Replacements in a nanobody against a SWIM-type domain-containing protein

The target is a SWIM-type domain-containing protein from unclassified Chloroflexota: MNSSLYGKIEKAKRYQEEPGRIHFQTAQVEFRGNHDNYTVTLKDSNWHCTCHTFATGFETCSHVMAMQRILHDMLDEDSRSQHVELVADKQVPALS

The starting nanobody, numbered sequentially along its chain: QVQLQESGGGLVQAGGSLRLSCTTSGLTDNLLKVSWFRQAPGEEREFVGAIFPINGKTDYADSVKGRFTISRDNAKNTFYLQMNSLKTEDTAVYYCAAYEPRKSGSRRYLRYWGQGTQVTVSS

Co-folded model of the target and the binder:
């Protein structure tokens, strides 16, 4: 019997009860939808998804909202928020 | 300096095909998406479709679904719009737009637009 392993298991059980010790800095997951699979990402407190909502705009979607709820206690404040996505347009030169 | 240039537009008969290119430079390696839009005279700019570089997934407006295909040449940072079974209502100036992630401390995504390329579909 490995007493070191038992100690690790007991400590893991205690940590499981304290999700606030965990902070997701980045995440990339496959989210299985009803008709397709999507990639949902978190980076620099920004959530993105490859679903139709994000194809036509940058407003949040049910996939991002679900991830924020599932991971709530393991996210920083900025990553928990549903933001109105702001886009700044830049017209660039046709040639350099 | 970010640069986007659409090319490949022209005059084509209804039922024909045309491939547009969006040549990019100066964009970050973690680009969020590239979209194609079009604008006919007297109308608002209309979404055509998008590609997400992270997984290559595409999405299209209903009016072009099944006829248009977006793809990427990874080696050249070039994005394509393959247009098949063209109709006279597809006549428009076509634009590509590239979306960069928000920078730290910013609340804004940057969307860069090219100058557009004319597509004219004759009956």
């Amino acid at each position: 019997m490995n007493s070191s392993l038992y100690g690790k298991i007991e400590k893991a059980k205690r940590y499981q009860e304290e999700p606030g010790r965990i902070h997701f800095q980045t995440a990339q997951v496959e989210f299985r939808g009803n008709h397709d699979n999507y990639t949902v990402t978190l980076k620099d407190s920004n959530w993105h998804c490859t679903c139709h909502t994000f194809a036509t705009g940058f407003e949040t979607c049910s996939h991002v909202m679900a991830m924020q709820r599932i991971l709530h206690d393991m996210l920083d404040e900025d990553s928990r928020s549903q933001h109105v996505e702001l886009v700044a347009d830049k017209q660039v030169p046709a040639l350099s | 300096q970010v640069q986007l240039q659409e090319s490949g537009g022209g005059l084509v008969q209804a039922g024909g095909s045309l491939r547009l290119s969006c040549t990019t430079s100066g964009l970050t390696d973690n680009l969020l998406k590239v979209s194609w839009f079009r604008q006919a005279p007297g109308e608002e700019r209309e979404f055509v479709g998008a590609i997400f570089p992270i997984n290559g997934k595409t999405d299209y407006a209903d009016s072009v679904k099944g006829r248009f295909t977006i793809s990427r040449d990874n080696a050249k940072n070039t994005f394509y719009l393959q247009m098949n079974s063209l109709k006279t209502e597809d006549t428009a100036v076509y634009y590509c737009a590239a979306y960069e992630p928000r920078k730290s401390g910013s609340r804004r995504y940057l969307r860069y637009w090219g100058q557009g390329t004319q597509v004219t579909v004759s009956s």

All structures and binding effects here are computed predictions rather than measurements.

Variant 1. Ile54→Thr and Asp59→Tyr changed the binder's CDR2, where Ile54 had packed against target Gln28 and Thr39, and Asp59 had hydrogen-bonded to target His52. The pair left the predicted hold looser than that of the running best, the starting design. Thr54 kept only Thr39, while Tyr59 lay along target Thr50, Cys51, His52 and Ala55 without the His52 bond. The added packing apparently did not cover the losses.

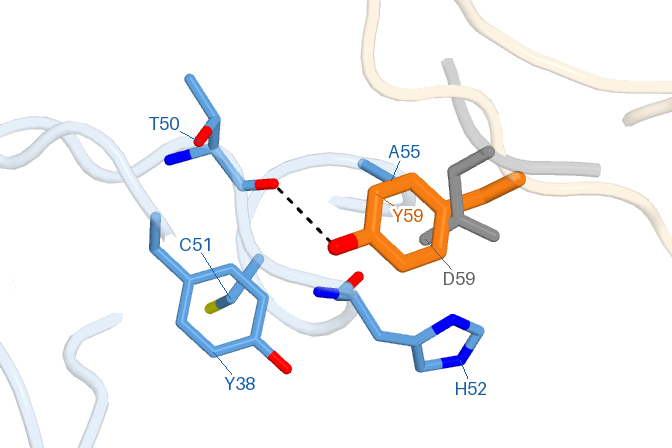
Asp59→Tyr near target Thr50, Cys51 and His52, with the old side chain gray, the new one orange and target residues blue. Only one of the repeated predictions is pictured each time, with dashes for its possible hydrogen bonds; the text goes by what most predictions agree on, which may be fewer bonds.

Variant 2. Phe52→Pro and Lys57→Leu, also in CDR2, replaced a ring packed on target Thr50, Phe54 and Ala55 and a lysine salt-bridged to target Asp36. After these replacements, the binder was predicted to bind far more loosely. No reliable pose emerged. Leucine cannot form that salt bridge, and proline may have distorted the loop.

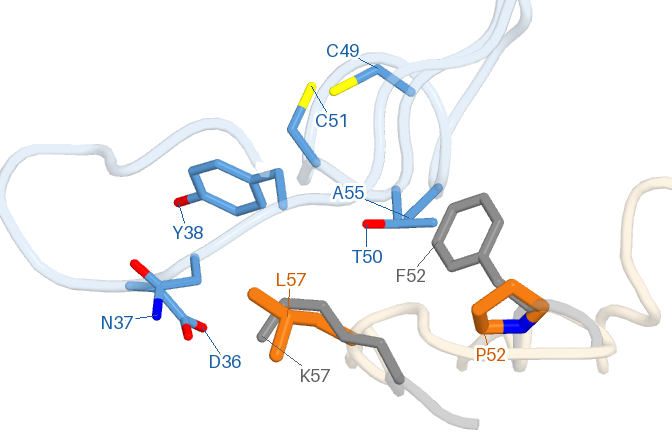
Lys57→Leu and Phe52→Pro, overlaid on the earlier pose, near target Asp36, Tyr38 and Thr50.

Variant 3. Arg102→Gly and Arg111→Ser removed CDR3 salt bridges to target Glu85 and Asp89, respectively. The predicted affinity trailed that of the running best by a wide margin. The binder could not be placed with confidence, plausibly because this acidic stretch of the target had lost its positive partners.

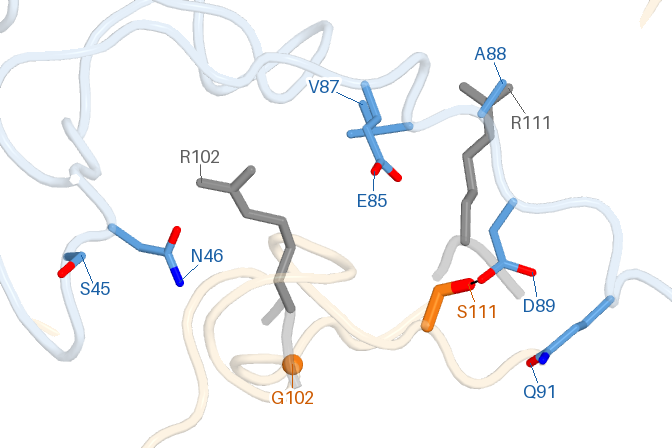
Arg111→Ser and Arg102→Gly near target Asn46, Glu85 and Asp89.

Variant 4. Lys33→His in CDR1 came with Ser106→Pro in CDR3. The lysine had hydrogen-bonded to the target backbone at Phe54, Ala55 and Gly57, while the serine had no steady contact. With both made, the binder was expected to grip far more tightly, and this became the running best. His33 hydrogen-bonded to target His48 and the Phe54 backbone, and binder Ser35 gained a bond to the target's Ala55 backbone. Pro106 only grazed target His83. Histidine may have bridged strand and helix while proline stiffened CDR3, but neither was tested alone.

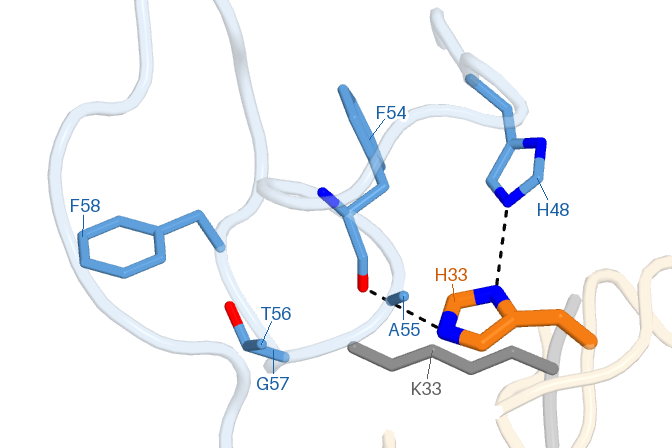
Lys33→His near target His48, Phe54 and Ala55.

Variant 5. Arg107→Glu, Tyr109→Phe and Leu110→Phe changed CDR3. In the running best, Arg107 had paired with target Glu85, Tyr109 had hydrogen-bonded to the target's Trp47 backbone, and Leu110 had rested on target Ala88. This variant was predicted to bind more favorably than the running best, so all three were carried forward. The pose shifted: Phe109 packed on target Phe54 and Glu59, and binder Arg111 gained contacts with target Gly57 and Glu59. Glu107 and Phe110 made little or no contact, so the gain may have come from reseating the loop.

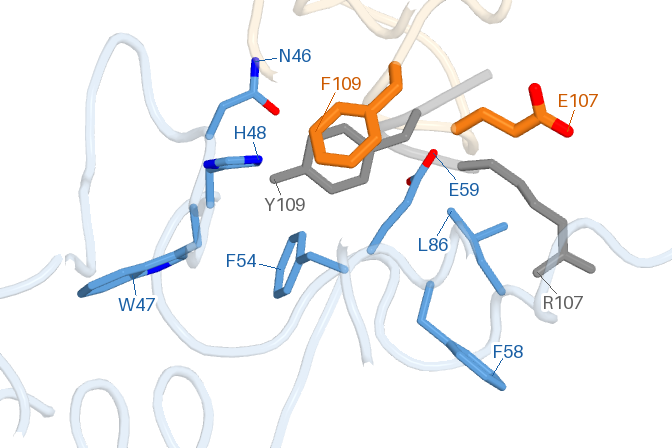
Tyr109→Phe and Arg107→Glu near target Trp47, Phe54 and Glu59.

Variant 6. Phe52→Tyr, Ile54→His and Glu107→Asn replaced binder residues that had, respectively, packed on target His48, Thr50 and Ala55, rested on Gln28, and brushed Glu59. They left the modelled hold far looser. Tyr52, His54 and Asn107 found hydrogen bonds to target Cys51, Gln28 and Leu86, but the pose moved and packing on target Ala55 and Tyr38 was lost. The new bonds perhaps came at the expense of fit.

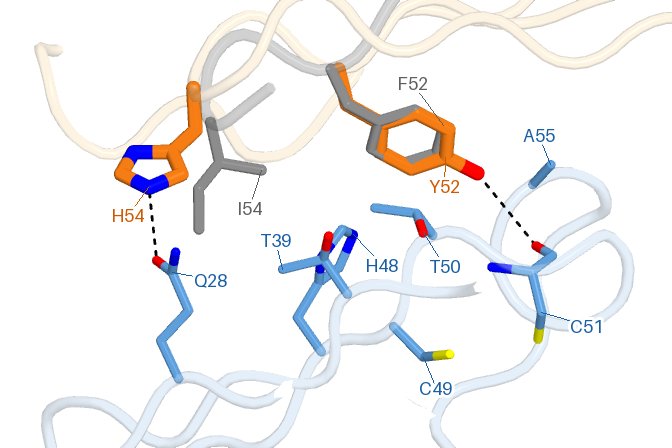
Phe52→Tyr and Ile54→His near target Gln28, Thr50 and Cys51.

Variant 7. Leu32→His, His33→Tyr and Phe52→Asp changed three binder residues that all touched target His48. Afterwards the binder was expected to bind much more loosely. No trustworthy pose was found. Tyrosine may not have reproduced the histidine's bonds, and aspartate would have put a charge where a nonpolar ring had packed.

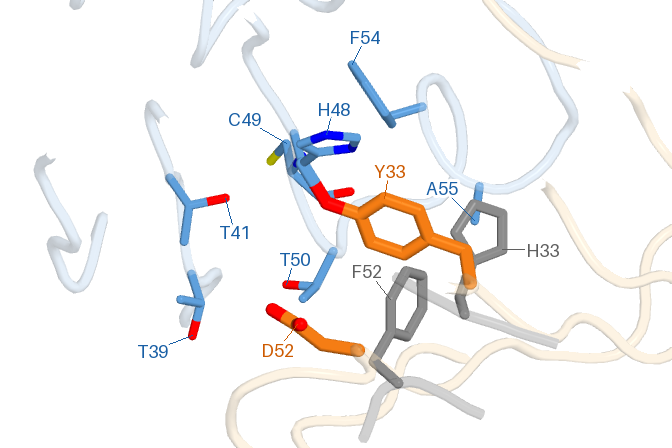
Phe52→Asp and His33→Tyr near target His48, Thr50 and Phe54.

Variant 8. Pro101→Glu and Arg111→Val altered CDR3, where the proline had grazed target Asn46 and the arginine had salt-bridged to target Glu59 and Asp89. The computed affinity fell well short of the running best's. In a shifted pose, Glu101 bonded to Asn46 but sat close to target Asp44, and Val111 merely packed on target Val87. Charge repulsion and the lost salt bridges probably both hurt.

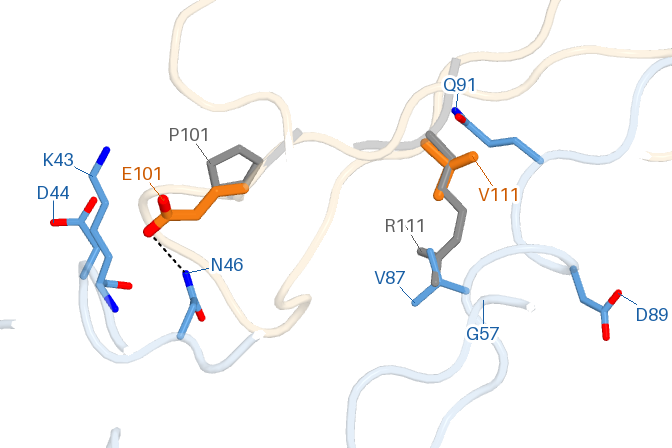
Arg111→Val and Pro101→Glu near target Asp44, Val87 and Asp89.

Variant 9. Asp59→Arg, Pro101→Tyr and Pro106→Leu removed the binder's bond to target His52 and two prolines that scarcely met the target. The binder was then predicted to grip far more loosely. Arg59 paired with target Asp36, Tyr101 bonded to target Asp44, and Leu106 made no lasting contact. The pose shifted and binder Arg108 left target Glu59, suggesting that CDR3 had lost a useful shape.

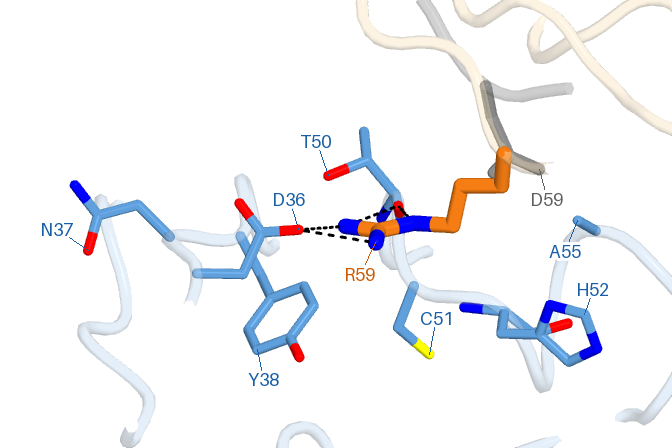
Asp59→Arg near target Asp36, Tyr38 and His52.

Variant 10. Phe52→Met, Ile54→Pro and Arg111→Tyr replaced the binder's ring on target His48, its contact with Gln28, and its salt bridges to Glu59 and Asp89. The variant's modelled binding was much less favorable than that of the running best. Its placement was uncertain, possibly because CDR2 packing and CDR3 charge pairing were disturbed together.

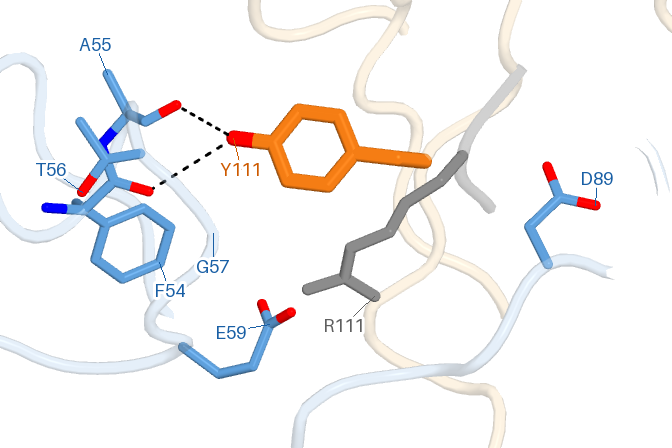
Arg111→Tyr near target Gly57, Glu59 and Asp89.

Variant 11. Tyr99→Arg, Pro106→Ile and Glu107→Arg changed CDR3. Tyr99 had packed on target Gly57 and bonded to Asp89, while the other two had been marginal contacts. The predicted hold ended up far looser. Arg99 and Arg107 formed salt bridges with target Glu59 and Asp78, and Ile106 had no steady partner. The pose moved and binder Arg108 lost its bonds to target Asn46 and Glu59, so the new pairs seem to have displaced better contacts.

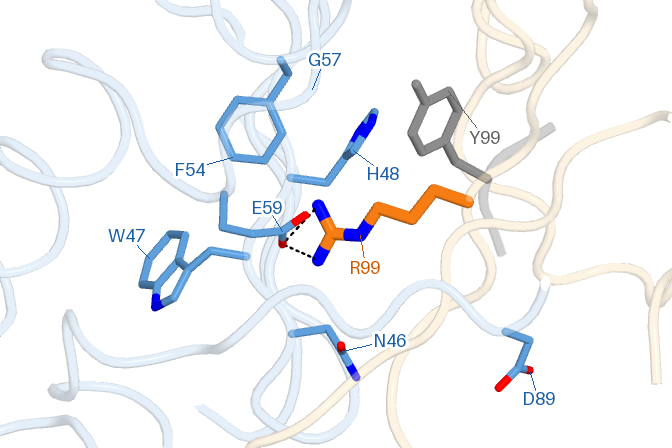
Tyr99→Arg near target Gly57, Glu59 and Asp89.

Variant 12. Phe52→His and Glu107→Phe replaced the binder's ring against target His48, Thr50 and Ala55 and a glutamate barely reaching Glu59. After this pair, the binder was expected to bind far more loosely. No dependable pose resulted. The smaller, more polar histidine may have packed poorly, though Phe107 could share the blame.

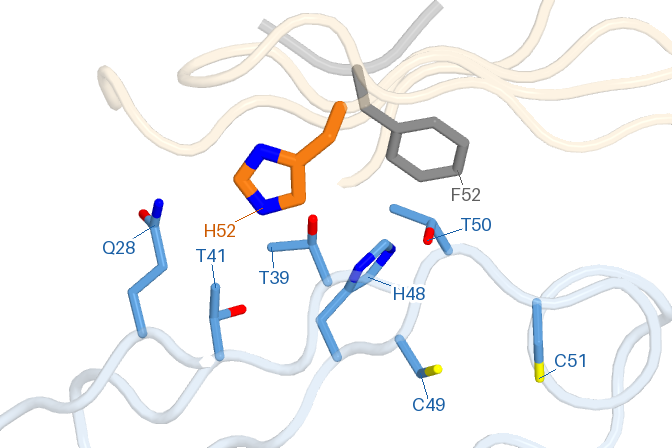
Phe52→His near target His48, Cys49 and Thr50.

Variant 13. Pro101→Arg and Phe110→Asn changed a CDR3 proline skimming target Asn46 and a phenylalanine with no steady contact. The predicted affinity roughly equalled that of the running best, which stayed in place. Arg101 hydrogen-bonded to target Thr41 and the Lys43 and Asn46 backbone, while Asn110 stayed uninvolved. The contacts do not explain why the extra bonds brought no gain.

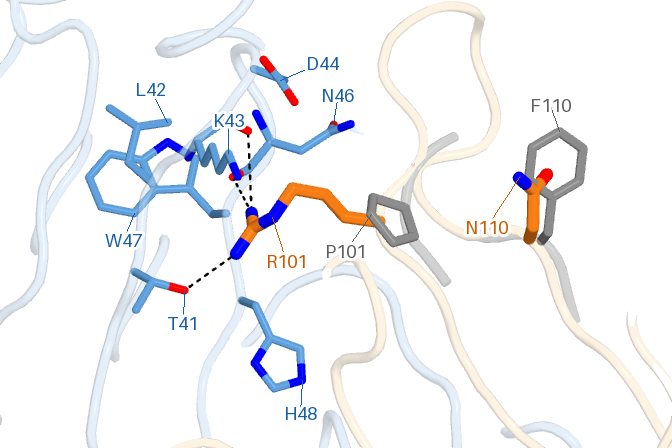
Pro101→Arg and Phe110→Asn, with target Thr41, Lys43 and Asn46.

Variant 14. Leu32→Phe, Phe52→Tyr and Tyr99→Arg replaced two binder residues packed on target His48 and the tyrosine bonded to target Asp89. With these made, the binder was expected to grip much more loosely. No convincing pose was obtained. Extra bulk may have crowded His48, but Tyr52 and Arg99 had each appeared in an earlier weakened variant, so the cause is unresolved.

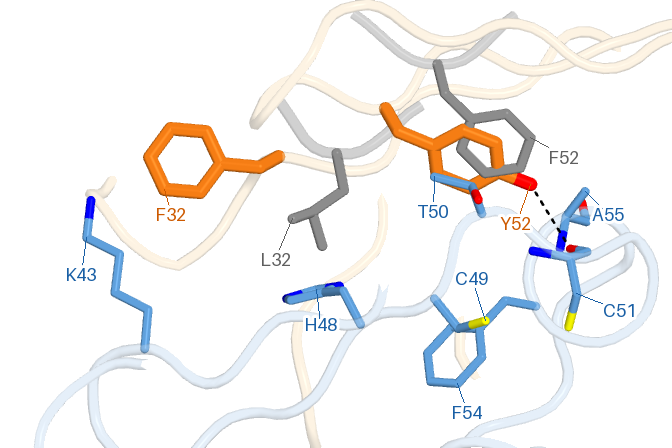
Phe52→Tyr and Leu32→Phe near target His48, Thr50 and Phe54.

Variant 15. Phe52→Gly, Pro106→Leu and Phe109→Leu removed the binder's rings on target His48 and Phe54, along with a proline at the edge of the interface. In simulations of the complex, the variant was predicted to bind far less favorably. It had no well-defined pose, plausibly because packing was lost and both loops became more flexible.

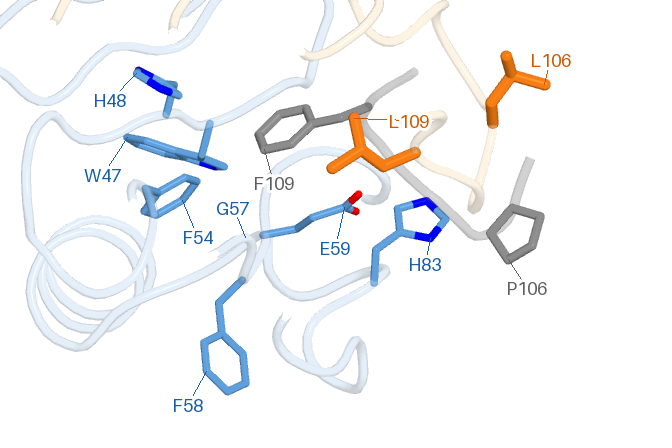
Phe109→Leu and Pro106→Leu, overlaid on the earlier pose, near target Phe54, Glu59 and His83.

Variant 16. Phe52→Trp enlarged the binder's ring on target His48, Thr50 and Ala55, and Phe109→Ala removed the one on target Phe54 and Glu59. Together they left the predicted hold far looser. Trp52 kept the old contacts and added target Cys51, but the pose shifted, Ala109 bonded through its backbone to target Ala88, and binder Arg108 lost its bond to Glu59. Losing Phe109 may have unseated CDR3.

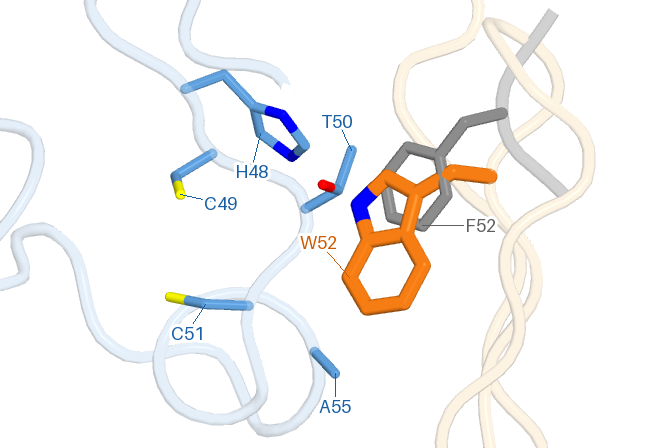
Phe52→Trp near target His48, Thr50 and Cys51.

The best design overall was variant 5, carrying Lys33→His, Ser106→Pro, Arg107→Glu, Tyr109→Phe and Leu110→Phe. It was predicted to bind far better than the start, with a confidently modelled interface.

Its sequence: QVQLQESGGGLVQAGGSLRLSCTTSGLTDNLLHVSWFRQAPGEEREFVGAIFPINGKTDYADSVKGRFTISRDNAKNTFYLQMNSLKTEDTAVYYCAAYEPRKSGPERFFRYWGQGTQVTVSS

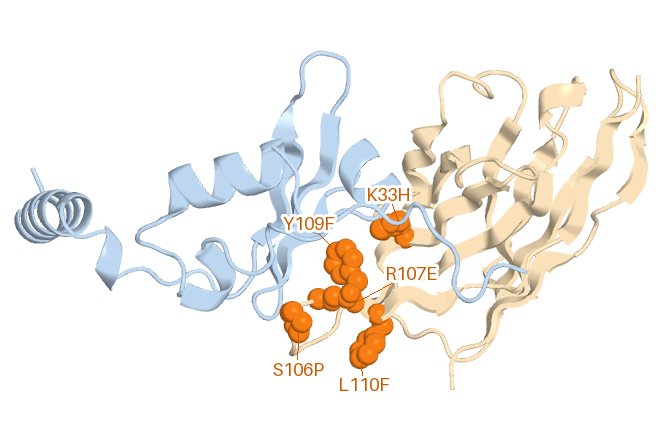
The final complex, with the target pale blue, the binder pale orange and side chains that differ from the start as orange spheres.

The predictions favor a binder that covers target His48, Thr50 and the helix from His52 to Thr56. Binder Leu32, Phe47, Ala50 and Phe52 supplied nonpolar packing there, with hydrogen bonds from His33, Ser35 and Asp59. Beside them, binder Lys57 supplied a positive partner for target Asp36. In CDR3, the predictions favor an aromatic Phe109 against target Phe54, Arg111 between target Glu59 and Asp89, Tyr99 bonded to Asp89, and Arg108 holding Asn46 and Glu59.

They disfavor replacing binder Phe52, Arg111 or Pro106, since every variant that did so fared far worse, although always with other replacements present. An acidic side chain near target Asp44 also looks unwise. Binder positions 101 and 110 tolerated arginine and asparagine together, but new hydrogen bonds or salt bridges did not improve predicted binding when the CDR3 contacts with target Glu59 were lost.